User: The target is an Arc family DNA-binding protein from Paracoccus, and the chain shown may be only one domain of it. Its sequence is: MHRDRRQWKVSTPMPRAQVNRESDRFMLRLPEGMRNRIRVAAEANNRSMNSEMVSALEEKYPSPRIDEAVCDAIRNIEVAIDGFSSSPPSVENAKIITSLEANLEALRAIAKQLSPTG
The binder is a nanobody of 113 residues, which starts as: QVQLQESGGGLVQPGGSLRLSCAASGTISRILLMGWYRQAPGKERELVASITRGGRTYYAESVEGRFTISRDNVKNTLYLQMNSLKPEDTAMYYCRDIIDESWGQGTQVTVSS

The two are predicted to dock like this:
Amino acid sequence: MHRDRRQWKVSTPMPRAQVNRESDRFMLRLPEGMRNRIRVAAEANNRSMNSEMVSALEEKYPSPRIDEAVCDAIRNIEVAIDGFSSSPPSVENAKIITSLEANLEALRAIAKQLSPTG
Amino acid sequence: QVQLQESGGGLVQPGGSLRLSCAASGTISRILLMGWYRQAPGKERELVASITRGGRTYYAESVEGRFTISRDNVKNTLYLQMNSLKPEDTAMYYCRDIIDESWGQGTQVTVSS
């Protein structure tokens, strides 16, 4: 029963001669028994073996672009808060700082999910 | 929780160099964003430099070209190399895990003739 899962193809229609996202493949030799252990885990998670392996690899080797974007946003907000905190106090600046701090809290929550430390 | 301990501060003449170290109690290789802050007397803390897990760096305009931040995941340590020091660099310097909001205790840097 595979018919109802094909609706969200993430393959972007790009020229394939120089960009080959679906063709980023290689052969992996597995120790005895590991293929079956991966299959059992994939079945328990209701996904293909390929999806199971990619999920595990992404956890070990996360995309640096997403990490960098979240970190840049956090750093930029920190610098902005510093700038408004160093300016003469005003009701307007206080409201801006409060809003920036709320956004910072949300971004920190996202960042903690990207790097579950502690 | 990661606990942080700064070291390497001291008294140095203008034009001199110092290297600050920040030892972490936990593994820093998983920390997405670390940085160095400083606080001069009577001023608020300011971000001096930061570095992502992937090695992307940021520097405040006042230190660009003179300071270099780096991290050594094997030694579990964050560094700040400070060259061409000026009297206005005099401050207490703090290491921080910017995501988890963890702070160190600080190390004093004094630049005077």
Which part of the target does it sit on?

Model: Mostly a helical surface. One helix offers the target's Asp67, Glu68, Cys71, Asp72, Ile74, Arg75, Glu78, Val79 and Asp82; another offers Arg108, Ala111, Lys112 and Leu114, running into a loop with Ser115, Pro116 and Thr117. So acidic, basic and greasy patches lie close together. Binder residues are numbered straight along the chain, not by an antibody scheme. Structures and outcomes alike are computed, not measured: "better" or "worse" reflects how a structure prediction model scores each variant's interface.

User: The first step makes three edits: threonine in place of Arg30 in CDR1, aspartate in place of Arg96 in CDR3, and alanine in place of Ile99 in CDR3. What do the old residues do?

Model: Arg30 makes a backbone hydrogen bond to the target's Ser115. Arg96 forms a salt bridge with Glu78, though it also lies near the like-charged Arg108. Ile99 rests against Ala111. With all three replaced, the variant is predicted to bind much worse, and the working design stays as it was. The model gives no reliable placement, so new contacts can't be read. Aspartate facing Glu78 would probably repel it, but the three edits can't be separated.

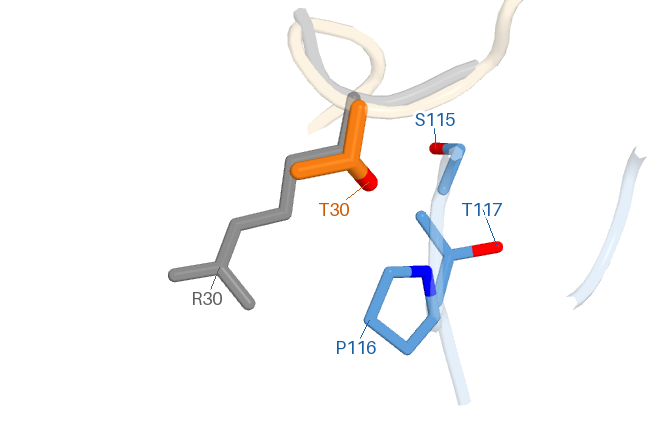
Threonine in place of Arg30, with the old side chain in gray, the new one in orange and the target's Ser115, Pro116 and Thr117 in blue. Here and below, any dashes link polar atoms that lie close in one sampled model; the description keeps to bonds found in a majority of the models.

User: Next, methionine in place of Ile98, also in CDR3. The isoleucine has a backbone hydrogen bond to the target's Arg108. Does the edit matter?

Model: It is predicted to bind better, so methionine enters the working design. The backbone bond to Arg108 remains, and the new side chain now lies against Glu78, while neighbouring Ile99 also reaches Lys112. Methionine's longer, more flexible chain probably allows the extra contact.

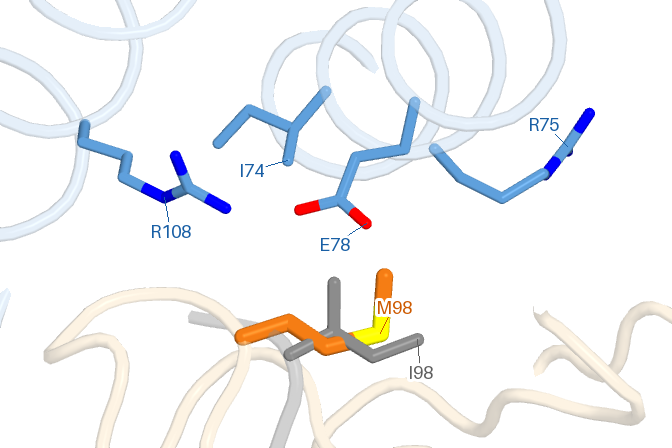
Methionine in place of Ile98, near the target's Ile74, Arg75, Glu78 and Arg108.

User: Then asparagine in place of Arg30, alone this time. In the working design that arginine only grazes Ser115, Pro116 and Thr117.

Model: This step comes out about even, and the edit is not carried forward. Asn30 gains a backbone hydrogen bond to the target's Ser115, yet the prediction hardly moves. Since the arginine's side chain had little hold here, losing its charge probably costs little.

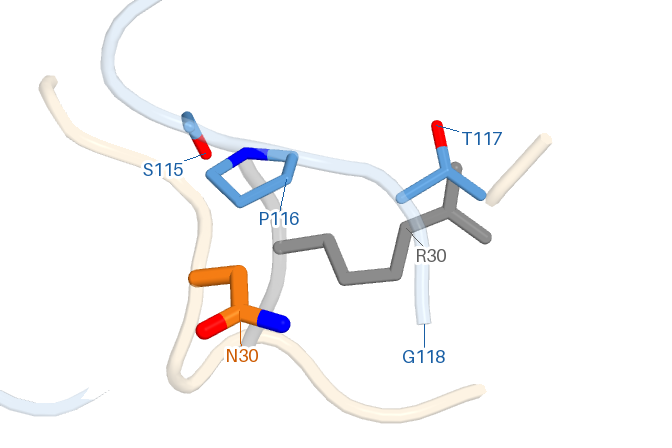
Asparagine in place of Arg30, beside the target's Ser115, Pro116, Thr117 and Gly118.

User: What about valine in place of Ile99, the CDR3 residue lying against Ala111 and Lys112?

Model: That variant is predicted to bind worse, so isoleucine stays. Valine touches the same two target residues, so the list of contacts alone doesn't explain the drop. Valine is smaller, though, and probably covers less greasy surface.

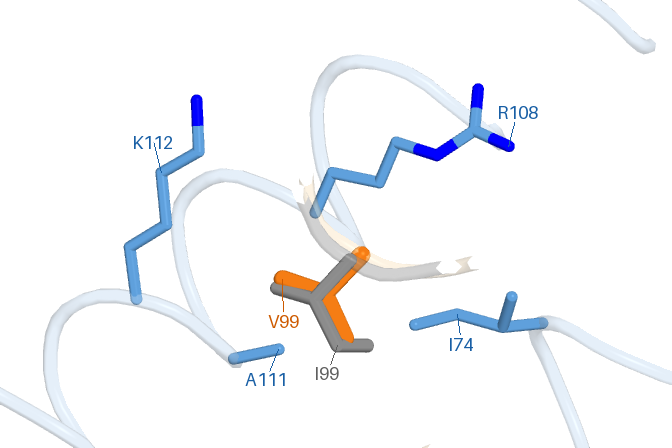
Valine in place of Ile99, with the target's Ile74, Arg108, Ala111 and Lys112.

User: The next step again combines three: glycine in place of Leu32 in CDR1, lysine in place of Arg53 in CDR2, and glycine in place of Asp100 in CDR3. Leu32 sits against the target's Asp67 and Ala111, while Arg53 brushes Pro116 and Asp100 brushes Lys112.

Model: Together they are predicted to bind worse, and none is kept. Gly32 has only a faint contact with Cys71, Lys53 holds nothing steadily, and Gly100 still just grazes Lys112. Losing leucine's greasy side chain is a plausible cause, but this step can't isolate it.

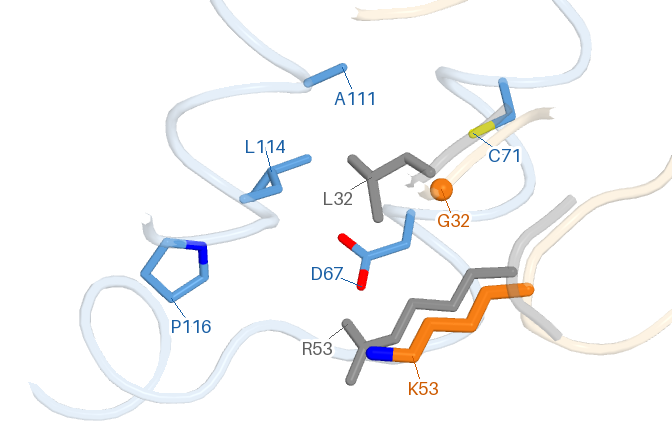
Glycine in place of Leu32 and lysine in place of Arg53, near the target's Asp67, Cys71, Ala111, Leu114 and Pro116.

User: Now glutamate in place of Tyr58, in CDR2. The tyrosine lies against the target's Arg75 and Val79.

Model: Glutamate might seem a good partner for Arg75, but the variant is predicted to bind worse, and tyrosine remains. Glu58 does touch Arg75, yet it loses Val79 and comes close to Asp72, whose negative charge likely repels it.

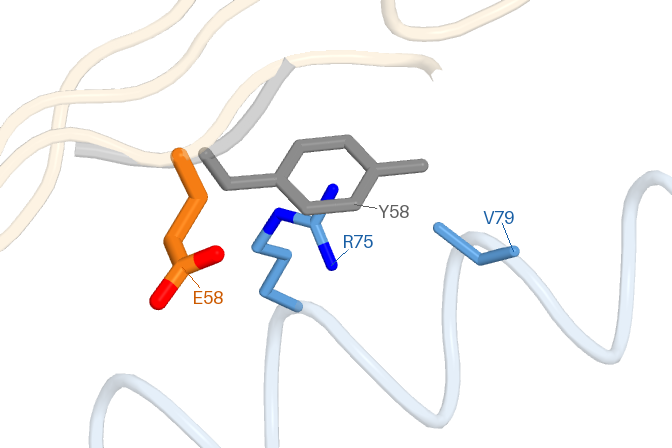
Glutamate in place of Tyr58, with the target's Arg75 and Val79.

User: Asparagine in place of Arg96 would remove the CDR3 salt bridge to Glu78, and also the like charge near Arg108. Which effect wins?

Model: Neither, apparently: the result is about level with the working design, which keeps its arginine. Asn96 has no lasting contact with the target, while the binder's Arg53 picks up a hydrogen bond to Ser115. Relief from the clash of charges with Arg108 may offset the lost salt bridge.

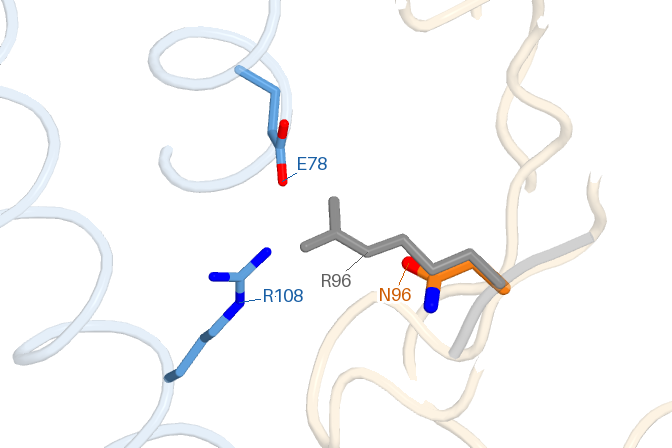
Asparagine in place of Arg96, near the target's Glu78 and Arg108.

User: Back to position 58, with glutamine in place of Tyr58. It is polar but uncharged, where the tyrosine covers Arg75 and Val79.

Model: Glutamine, too, is predicted to bind worse, and the working design doesn't change. Gln58 both touches Arg75 and hydrogen-bonds to it, but the contact with Val79 is gone. One polar bond probably doesn't replace a broad aromatic surface.

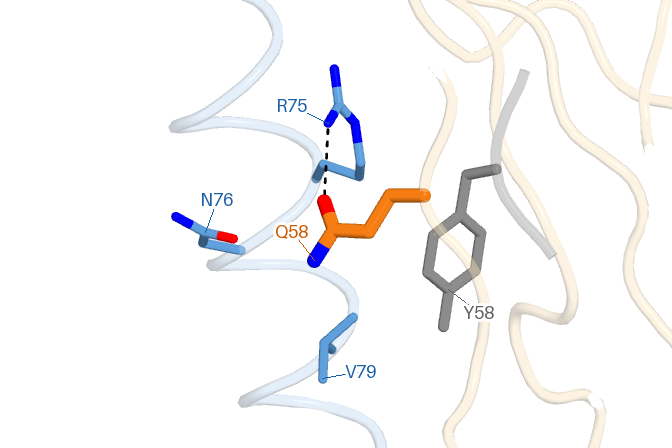
Glutamine in place of Tyr58, beside the target's Arg75, Asn76 and Val79.

User: Next is histidine in place of Arg56, in CDR2. The arginine lies along the target's Glu68 and forms a salt bridge with Asp72.

Model: This edit is predicted to bind much worse, so Arg56 stays. No trustworthy placement comes with it, so the histidine's contacts are unknown. Histidine is shorter and often uncharged, which would make it a weaker partner for these two acids.

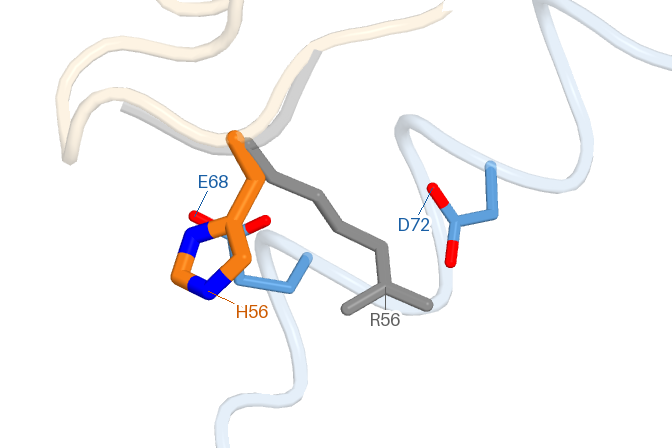
Histidine in place of Arg56, laid onto the earlier pose, with the target's Glu68 and Asp72.

User: And histidine in place of Thr52? That CDR2 threonine hydrogen-bonds to the target's Glu68 and also touches Cys71.

Model: Again the prediction is much worse, and threonine is retained. The model doesn't settle on a dependable arrangement here either. A likely reason is size: the histidine ring is much bulkier than threonine, which sits close to the helix.

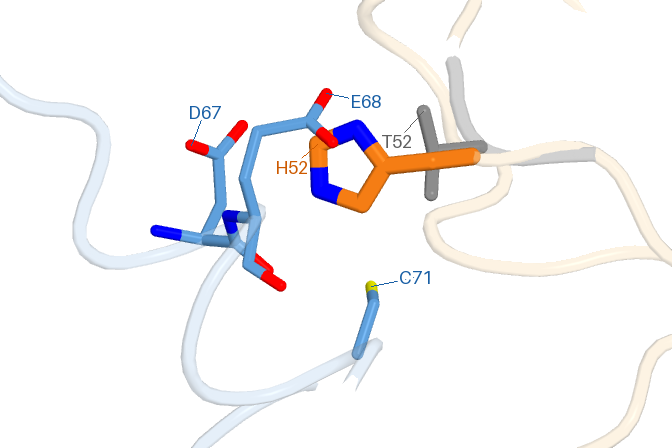
Histidine in place of Thr52, laid onto the earlier pose, with the target's Asp67, Glu68 and Cys71.

User: Suppose position 58 is greasy but not aromatic: valine in place of Tyr58, which still covers Arg75 and Val79.

Model: Valine is predicted to bind worse, and the edit is dropped. Val58 touches Arg75 but no longer Val79. It is probably too small to span both, as the aromatic ring does.

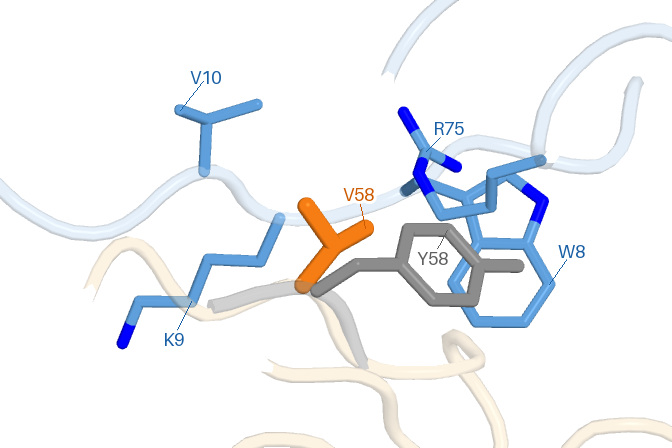
Valine in place of Tyr58, with the old binder laid onto the new pose and the target's Trp8, Lys9, Val10 and Arg75.

User: The next step has three edits: histidine in place of Arg30, serine in place of Thr52, and tryptophan in place of Tyr58. Arg30 only skims the 115 to 117 loop, Thr52 bonds to Glu68 and touches Cys71, and Tyr58 covers Arg75 and Val79.

Model: The combination is predicted to bind better, and all three edits join the working design. His30 makes a backbone hydrogen bond to the target's Ser115 and meets Pro116. Ser52 keeps the bond to Glu68 and the touch on Cys71, Trp58 still covers Arg75 and Val79, and Leu32 now reaches Cys71. Tryptophan's larger ring may help, but the credit can't be divided.

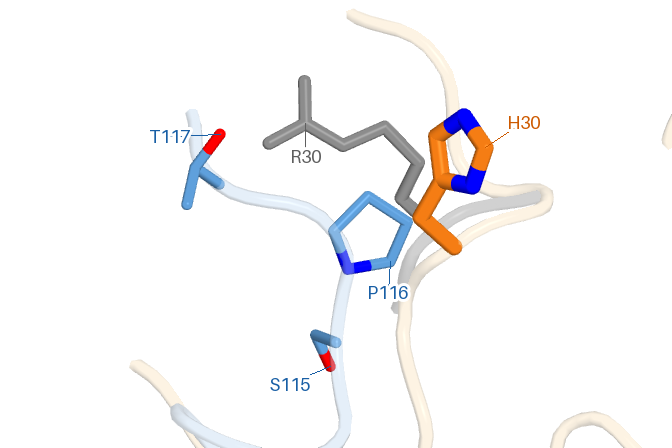
Histidine in place of Arg30, near the target's Ser115, Pro116 and Thr117.

User: Now isoleucine in place of Trp58, which lies over the target's Arg75 and Val79.

Model: Isoleucine is predicted to bind much worse, so tryptophan stays. Ile58 touches only Arg75. Leu33 and Ser50 gain contacts with that arginine, but Arg56 is drawn near its like charge, and contacts to Cys71, Glu78 and Asp82 disappear elsewhere. Losing the wide aromatic surface is the likely cause.

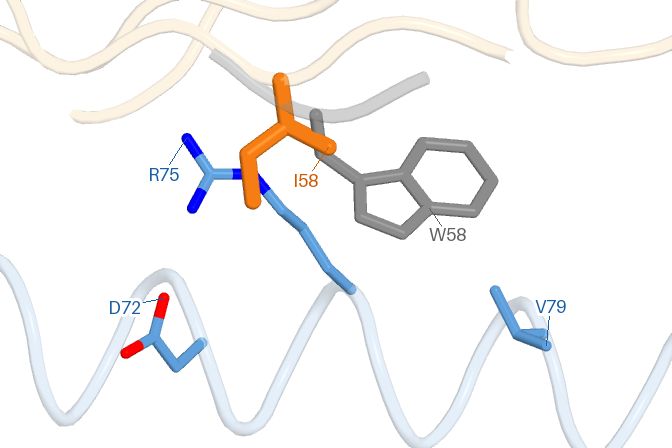
Isoleucine in place of Trp58, with the target's Asp72, Arg75 and Val79.

User: What of arginine in place of Asp100, in CDR3? The aspartate just skims the target's Lys112, so this swaps an opposite charge for a like one.

Model: Despite that, it is predicted to bind better, and arginine is carried forward. Arg100 lies against Lys112 and Thr117, and its side chain hydrogen-bonds to the backbone of Ser115. His30's backbone bond to Ser115 and Met98's contact with Glu78 are lost. The arginine's greater length probably lets it reach the loop.

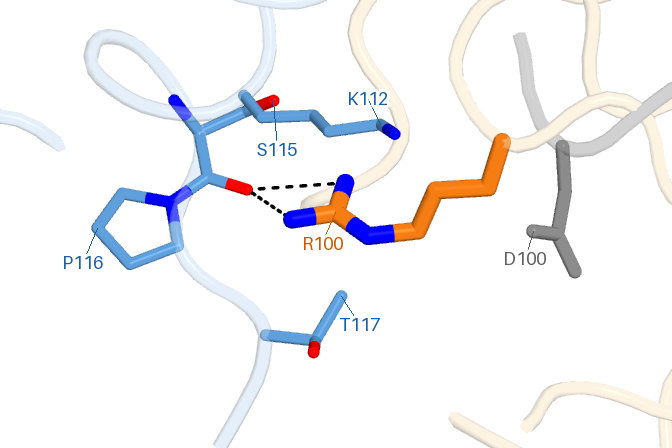
Arginine in place of Asp100, with the target's Lys112, Ser115, Pro116 and Thr117.

User: Serine in place of Leu32 tests that CDR1 position alone. The leucine now touches the target's Asp67, Cys71, Ala111 and Leu114.

Model: The variant is predicted to bind much worse, and leucine is kept. Ser32 has just a slight contact with Cys71, the binder shifts on the target, and Arg100 loses its contacts with Lys112 and Ser115. A small polar side chain probably can't fill leucine's greasy place.

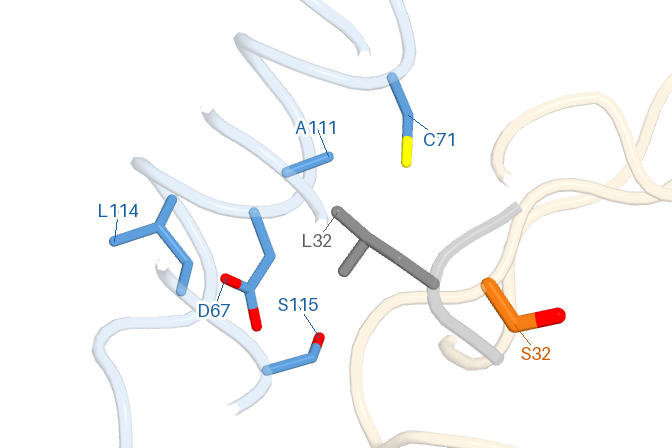
Serine in place of Leu32, near the target's Asp67, Cys71, Ala111, Leu114 and Ser115.

User: Another group of three: leucine in place of His30, asparagine in place of Ser50, and threonine in place of Arg56. His30 and Ser50 have only light contacts, with Ser115 and Arg75, but Arg56 forms salt bridges with Glu68 and Asp72.

Model: As a set they are predicted to bind worse, and the working design stands. Leu30 still only skims the loop, Asn50 gains a hydrogen bond to Arg75, and Thr56 bonds to Glu68 and, through its backbone, to Arg75. The binder also shifts, and Leu32 loses Leu114. Giving up Arg56's charge may be the main cost, though the step doesn't prove it.

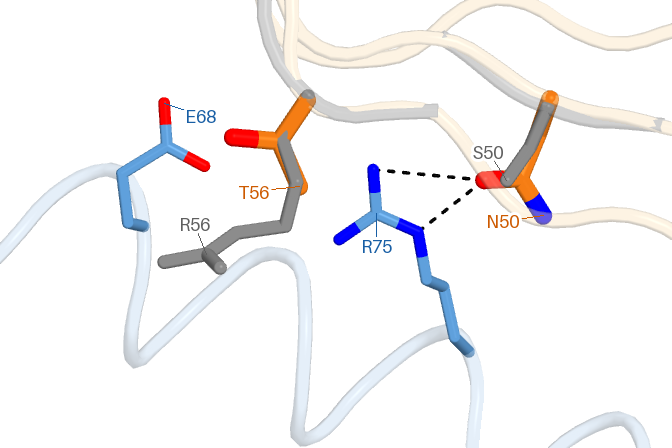
Threonine in place of Arg56 and asparagine in place of Ser50, with the old binder laid onto the new pose and the target's Glu68 and Arg75.

User: Would a larger side chain help at position 98? Tryptophan replaces Met98, which holds Arg108 through its backbone.

Model: It is predicted to bind much worse, so methionine stays. Trp98 keeps the backbone bond and touches Arg75, and Leu47 gains Glu78 and Val79, while Arg100 loses Thr117. These contacts don't account for so large a drop; tryptophan's bulk may strain the fit.

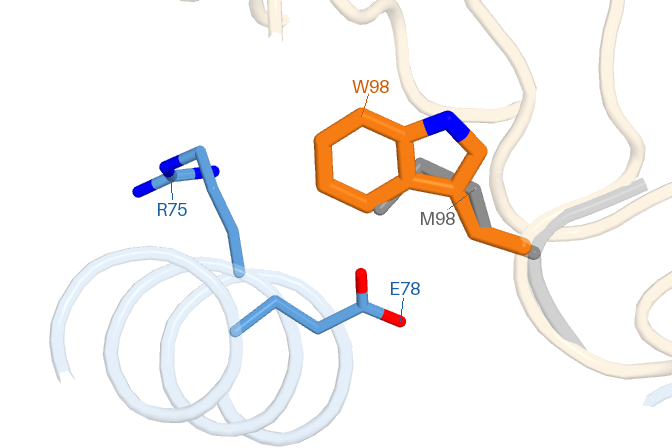
Tryptophan in place of Met98, with the target's Arg75 and Glu78.

User: Then three edits in CDR2: tyrosine in place of Ser50, asparagine in place of Arg53, and isoleucine in place of Gly54. Arg53 forms a salt bridge with the target's Asp67; the other two have light contacts with Arg75 and Glu68.

Model: Together they are predicted to bind much worse, and none is adopted. The predicted arrangement is too uncertain to give contacts. Asparagine can't replace Arg53's charge opposite Asp67, and the other two edits add bulk, but the blame can't be assigned.

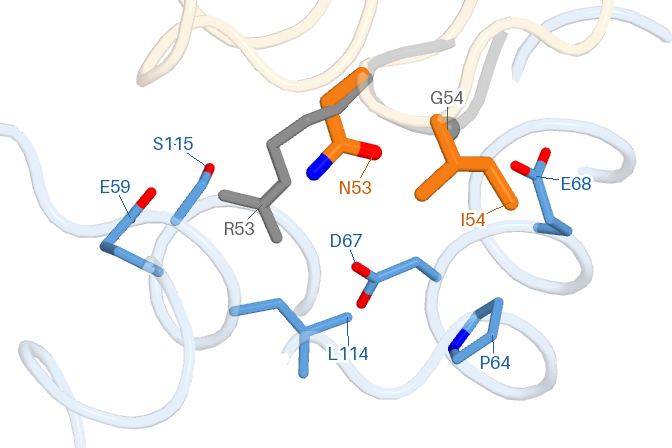
Asparagine in place of Arg53 and isoleucine in place of Gly54, laid onto the earlier pose, with the target's Glu59, Pro64, Asp67, Glu68, Leu114 and Ser115.

User: Which design is best overall, then?

Model: The one reached when arginine replaced Asp100. It differs from the start by His30, Ser52, Trp58, Met98 and Arg100, and is predicted to bind much better than the start. Its sequence is: QVQLQESGGGLVQPGGSLRLSCAASGTISHILLMGWYRQAPGKERELVASISRGGRTWYAESVEGRFTISRDNVKNTLYLQMNSLKPEDTAMYYCRDMIRESWGQGTQVTVSS

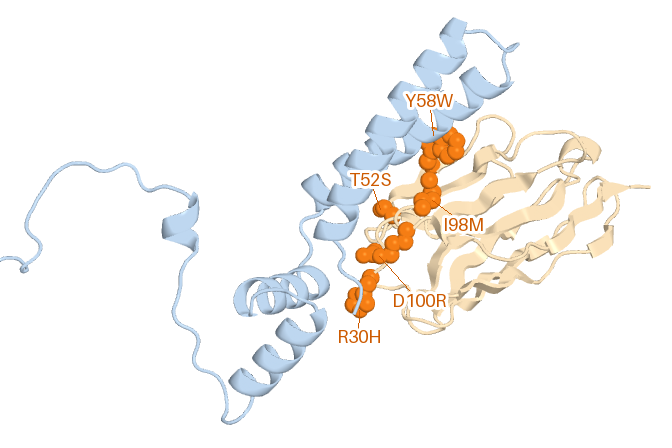
The whole complex, with the target in pale blue, the binder in pale orange and the side chains that differ from the start as orange spheres.

User: So what does this target want from a binder?

Model: The predictions favor a greasy core ringed by well-placed charges. Position 58 wants a broad aromatic over Arg75 and Val79: glutamate, glutamine, valine and isoleucine all do worse there, though tryptophan's edge over tyrosine was never isolated. Position 32 wants leucine, against Cys71, Ala111 and Leu114, and position 99 wants isoleucine, since even valine costs something. Position 98 favors methionine over isoleucine, but not tryptophan.

Around that core, position 56 favors arginine, facing Glu68 and Asp72. Position 52 suits a small hydroxyl side chain bonded to Glu68, not histidine. Position 100 favors a long arginine reaching Lys112 and the Ser115 loop. Arg53 opposite Asp67 looks worth keeping, but it was changed only alongside other edits.

Not every contact matters equally. The salt bridge from Arg96 to Glu78 seems dispensable, as asparagine does about as well, though aspartate appears only in a failed trio. Position 30 tolerates asparagine, and histidine's share in its trio's gain is unknown. What to avoid is shrinking the greasy contacts, putting acid beside Asp72, or forcing bulk into positions 52 and 98.